# Reading a nanobody interface on a rhodanese-like domain

The site on this bacterial rhodanese-like domain-containing protein posed a mixed chemical problem. Isoleucine, leucine and proline offered nonpolar surface to cover, but they lay among lysines, aspartates and exposed backbone groups. A binder had to bury the former without stranding the latter away from water or a hydrogen-bond partner.

Target sequence: MVVTSISRDEINSKLNKGEKIILVEALPKKYYDDMHLPGAINIPHDEVDRLAPQLLPDRSAEIIVYCASLPCPNSEIAAKRLMTLGYSNVKEYREGKQDWHEAGLPVVEQPR

Starting nanobody: EVQLVESGGGLVQAGGSLRLSCVASGIISSIYYMAWYRQPPGNERDWVATIVDDATGYADSVKGRFTVSRDNAKNTLYLQMNSLEPEDTATYYCWDIPGYIWGQGTLVTVSS

Modelled complex:
Amino acid sequence: MVVTSISRDEINSKLNKGEKIILVEALPKKYYDDMHLPGAINIPHDEVDRLAPQLLPDRSAEIIVYCASLPCPNSEIAAKRLMTLGYSNVKEYREGKQDWHEAGLPVVEQPR
Amino acid sequence: EVQLVESGGGLVQAGGSLRLSCVASGIISSIYYMAWYRQPPGNERDWVATIVDDATGYADSVKGRFTVSRDNAKNTLYLQMNSLEPEDTATYYCWDIPGYIWGQGTLVTVSS
């Protein structure tokens, strides 16, 4: 099972055009709270089976899964699990939120 | 920042109906992404319903009886609950999923 990749610039282009995409951070909640892409929801990679039916009611929606950076395995694991559950339009942003942040794009951070 | 206030809870007889409201203050993201959860006395929070723009999903236990909807002009999320059963007794919470923000809850008691 091969997960389609999507680049930072393509995601940013989709957002600027107003395309309906769902950004999913596959890291544990504490990392999501620390920093995440604007509008992203949190589905940790080991909770996909439980949370996807609750949070992702449209199985045809364009879903982009990311985690911290290229070495982080969580986004691929979560993306493959979503595909197994019947989500037909799943992509992985492999460079993750570190790449997004280093490019100067806006992030959401919760105050301590 | 989004703040959420639930209302509309109360005591209702089995077979009755009740409409819960969740009023949001602050800026709502470009994609509407909200859920209802409930916490029965002495138990964990259970998923009830999710709405993402036009897509909806329901827990099996409430499907066909509960309807989630929204009124964008009033920044209000609704939960219409019909054919209520004693097992529906719980504190009901609305949740802004991308913001990870919960309301304070509204108590629903269904008497037999």

Every structure and binding outcome here was computed, and none was measured. Residues are numbered sequentially along each chain, not by an antibody scheme. Each variant carried one binder substitution and was compared with the reference, the best design up to that point.

In the starting model, the nanobody's CDR1 and CDR3 covered target I41. Framework residues Y37 and W47 hydrogen-bonded to target Q54, and CDR2 reached target K20, P57 and D58.

## The nonpolar patch around target I41

Y33->N, in CDR1, was predicted to impair binding severely. The tyrosine had rested against target I22 and I41 and hydrogen-bonded to the backbone of target L55. With asparagine, the complex could not be modelled confidently. A short polar amide was probably a poor cover for this greasy surface.

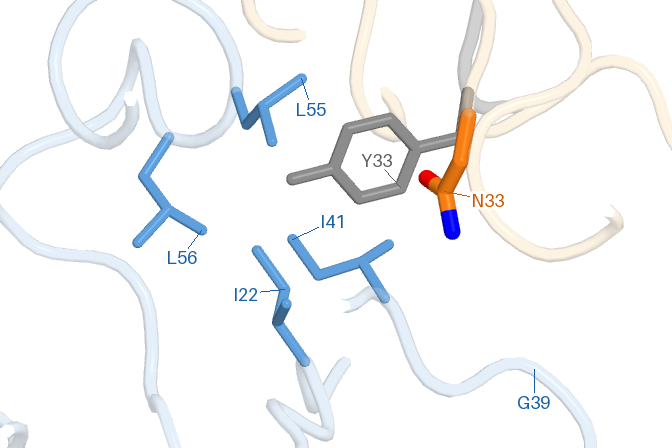
Y33->N near target I22, G39, I41, L55 and L56, with the old side chain in gray, the new one in orange and target residues in blue. These views use one predicted model apiece and draw its polar contacts as dashes; the description keeps to bonds found in a majority of the models.

I97->P, in CDR3, ranked far higher and became the reference. Proline kept the isoleucine's contacts with target I41 and L55. Elsewhere, binder Y100 gained contact with target Y32, while binder Y33 lost target I22. Since position 97 touched the same partners, the benefit may have come from backbone shape: proline next to binder P98 could have stiffened the loop in a suitable conformation.

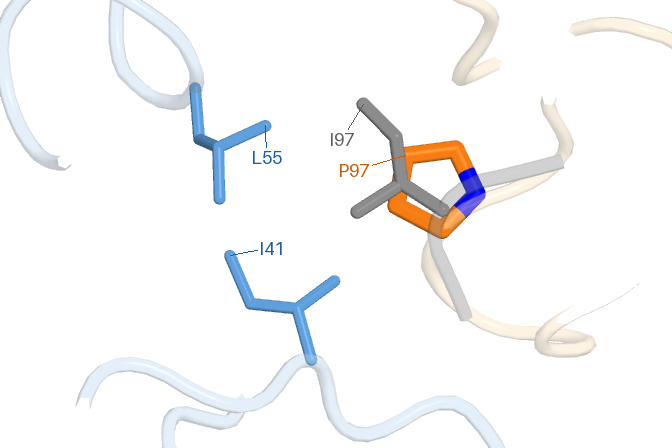
I97->P beside target I41 and L55.

## Target residues 54 to 57 and their neighbours

T56->N, in CDR2, was expected to be a much weaker binder. Threonine and asparagine both merely grazed target P57, so the contacts did not explain the drop.

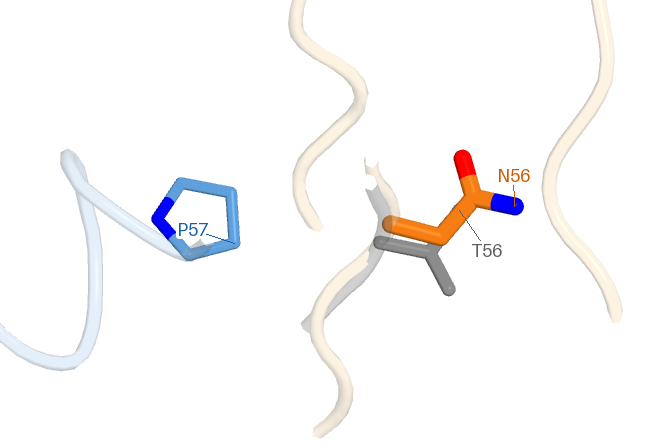
T56->N near target P57.

Y33->W was expected to reduce affinity sharply. Tyrosine's contact with target I41 and its hydrogen bond to the target L55 backbone gave way to a model with no reliable placement. Tryptophan is aromatic too, but its fused rings were perhaps too bulky for the space.

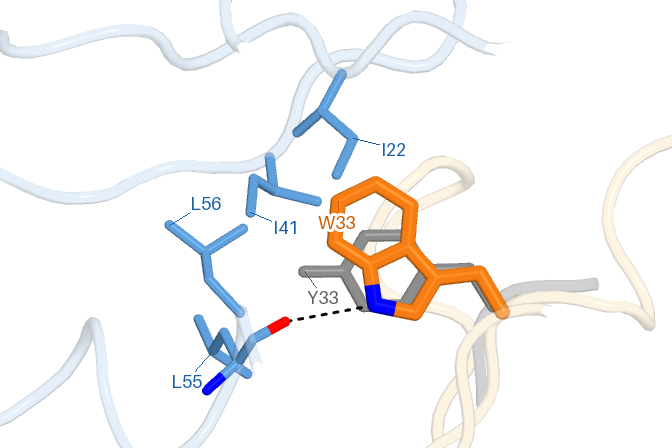
Y33->W among target I22, I41, L55 and L56.

G57->S, in CDR2, ranked far lower. Glycine had only brushed target P57, whereas serine made a hydrogen bond to the backbone of target Q54. However, binder Y37 and W47 both lost their hydrogen bonds to that glutamine. Adding a side chain seemed to disturb the framework's hold, a reminder to judge a new bond alongside whatever disappears with it.

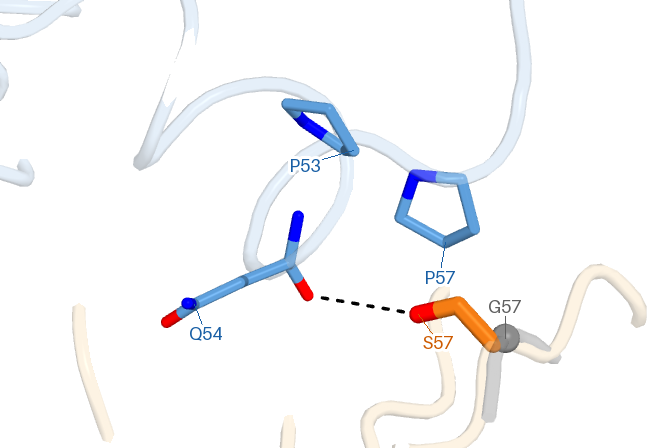
G57->S with target P53, Q54 and P57.

T56->G was predicted to impair binding greatly. Threonine had hardly touched target P57, yet removing its side chain left no trustworthy pose. Glycine may have made CDR2 too flexible.

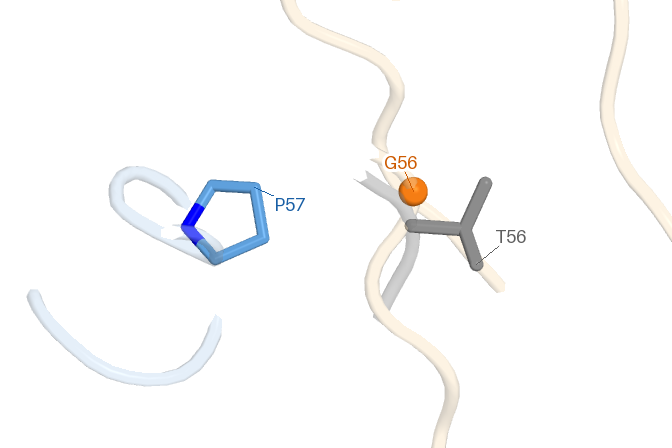
T56->G near target P57.

## The flank at target K20

Y32->E, in the binder's CDR1, was expected to hurt badly. This tyrosine had no consistent contact with the target, but the glutamate variant could not be placed with confidence. The ring may have supported the nanobody's own loops, though the contacts could not establish that.

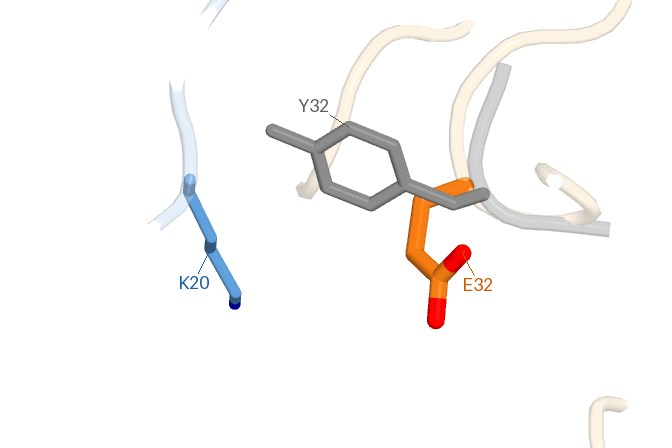
Binder Y32->E near target K20, with the variant laid onto the reference's pose.

D53->S, in CDR2, ranked far below the reference. Aspartate had lain against target K20 and formed a salt bridge with it, while serine scarcely reached the lysine. The smaller side chain apparently surrendered that interaction and supplied nothing in return.

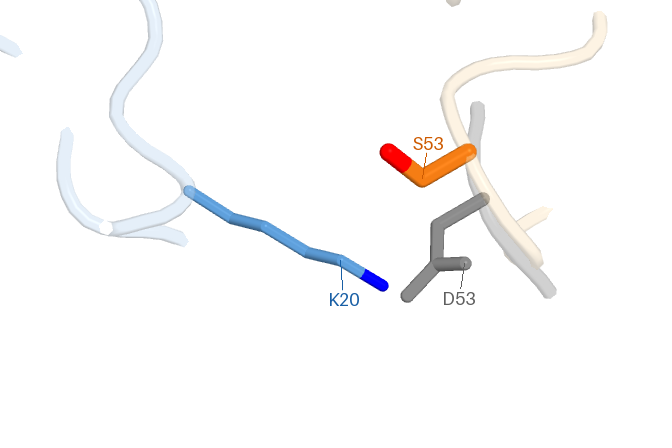
D53->S beside target K20.

## CDR3, from target K29 to I41

Y100->Q was predicted to improve binding and was carried forward alongside P97. Tyrosine had leaned on target K29 and Y32. Glutamine kept the contact with target Y32 and hydrogen-bonded to K29. Its flexible amide, a good acceptor for a lysine's ammonium group, plausibly suited this polar edge better than a ring did.

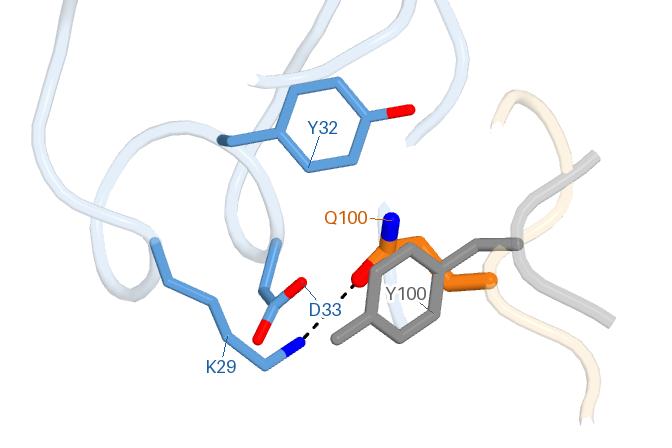
Y100->Q with target K29, Y32 and D33.

P97->F was expected to reduce affinity drastically. Proline had sat against target I41 and L55, and phenylalanine yielded no dependable complex. Being hydrophobic was evidently not enough: the large ring probably crowded a space that had accepted isoleucine and proline, and proline's backbone restraint was gone too.

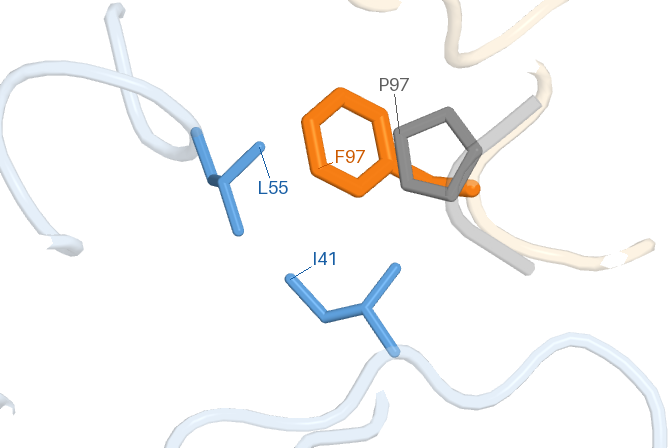
P97->F beside target I41 and L55, with the variant laid onto the reference's pose.

## Target I22 and its surroundings

D53->W was expected to enhance affinity, and it joined P97 and Q100 in the reference. The salt bridge to target K20 vanished, but tryptophan lay against that lysine and extended to target I21 and I22. Lysine has a long hydrocarbon stem, so a broad ring can treat it as part of a nonpolar surface. This added coverage likely repaid the lost charge pair, as serine could not.

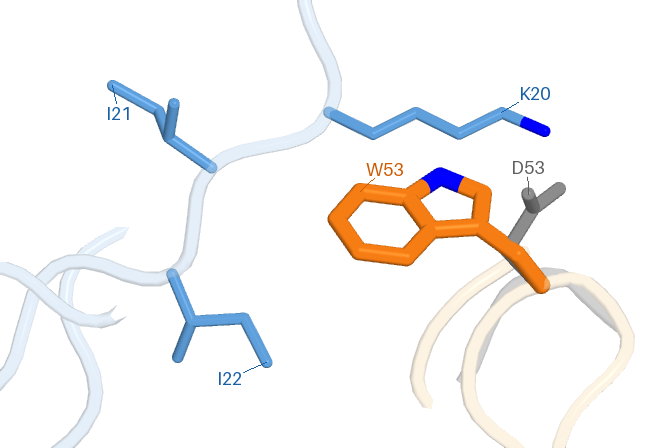
D53->W against target K20, I21 and I22.

Y33->F ranked about level with the reference, which therefore kept tyrosine. Phenylalanine preserved the packing on target I41 and L55 but, lacking a hydroxyl, lost the hydrogen bond to the L55 backbone. Binder Y32 and W53 gained hydrogen bonds to the backbones of target G39 and I21, respectively. Meanwhile binder W53 stopped packing against target I21 and I22, and binder W47 against target P53. Taken with asparagine and tryptophan, this suggested that a ring of the right size mattered more than the hydroxyl, although the shifts elsewhere may have compensated for its loss.

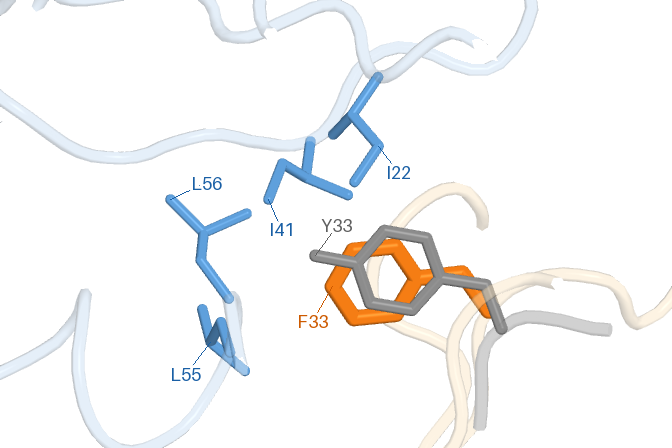
Y33->F among target I22, I41, L55 and L56.

## CDR2 along target P57 and D58

G57->Q was expected to be a weaker binder. Glutamine pressed on target P57, which glycine had only skimmed, and binder A55 also gained contact with that proline. In exchange, binder Y37 lost its hydrogen bond to target Q54, binder W47 lost target P53, and binder T50 lost target P57. As with serine, a side chain here appeared to unsettle the neighbouring contacts.

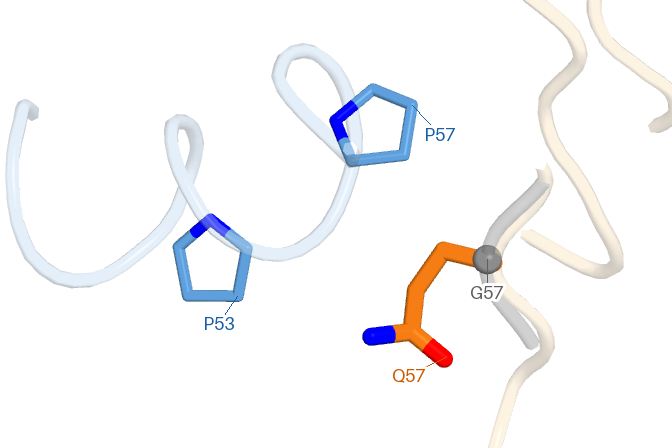
G57->Q with target P53 and P57.

T56->V was predicted to leave binding essentially unchanged and was not adopted. Valine, like threonine, made only glancing contact with target P57, though binder T50 lost its packing there. The two side chains share a branched shape, so threonine's hydroxyl seemed dispensable.

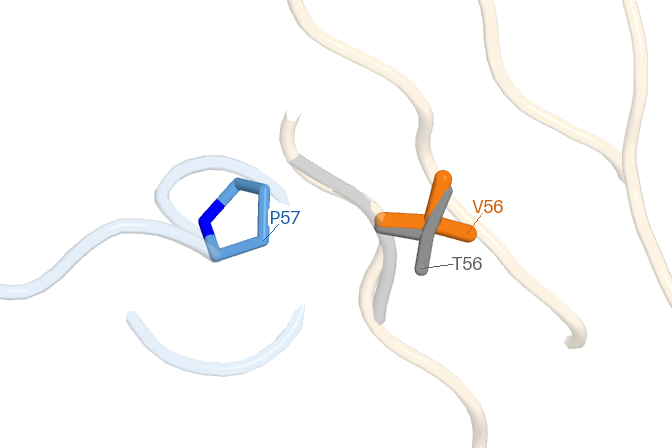
T56->V near target P57.

A55->L, in the binder's CDR2, was expected to hurt considerably. Both side chains touched target D58, and the extra bulk won no new partner. A larger greasy group may have crowded the carboxylate or screened it from water, but the contacts alone did not settle the cause.

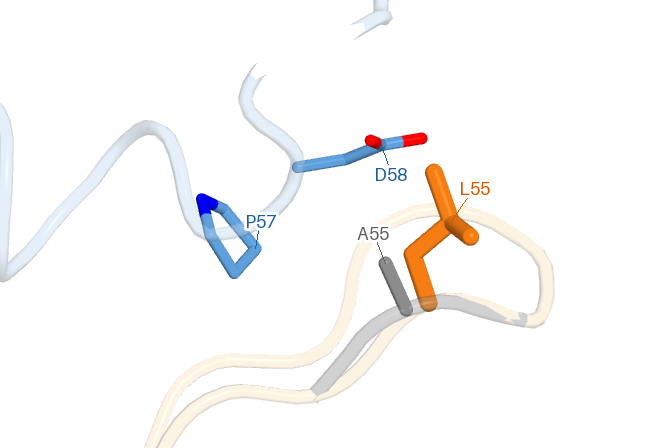
Binder A55->L beside target P57 and D58.

T56->E ranked about the same as the reference, so threonine stayed. Glutamate likewise just skirted target P57, while binder A55 gained contact with that proline. Tolerance of both valine and glutamate argued against any particular pairing with the target. Asparagine and glycine, tested on an earlier reference, both adopt unusual backbone angles readily and may have altered the loop's shape.

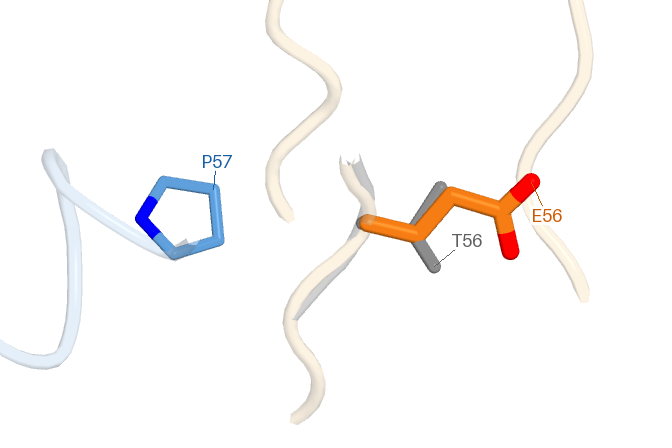
T56->E near target P57.

## The whole interface

The best design overall combined I97->P, Y100->Q and D53->W. It ranked far higher than the starting nanobody, and its interface was modelled with confidence.

Final nanobody: EVQLVESGGGLVQAGGSLRLSCVASGIISSIYYMAWYRQPPGNERDWVATIVWDATGYADSVKGRFTVSRDNAKNTLYLQMNSLEPEDTATYYCWDPPGQIWGQGTLVTVSS

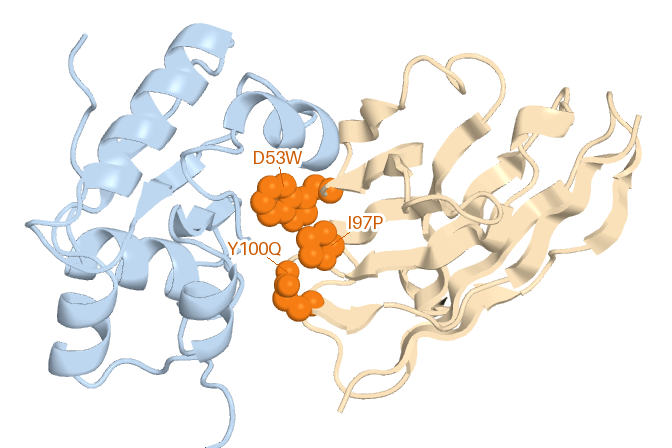
The whole final complex, with the target in pale blue, the binder in pale orange and the side chains that differ from the start as orange spheres.

At the centre, the predictions favored a close fit on target I41 and L55: tyrosine or phenylalanine at binder position 33 and a compact proline at 97. Binder P98, never varied, covered target G39 and I41 and hydrogen-bonded through its backbone to target Y32. Binder Y37, W47 and T50, also untested, supplied hydrogen bonds to target Q54, while binder T50 and V52 lay against target P57.

At the edges, the predictions favored a broad aromatic at binder 53 to span target K20 to I22, and glutamine at binder 100 to meet target K29. They also favored keeping binder Y32, a small A55 and G57, with threonine, valine or glutamate at 56. They disfavored larger rings at 33 and 97, small polar residues at 33 and 53, glutamate at 32, leucine at 55, asparagine or glycine at 56, and side chains at 57 that cost the framework its hydrogen bonding to target Q54.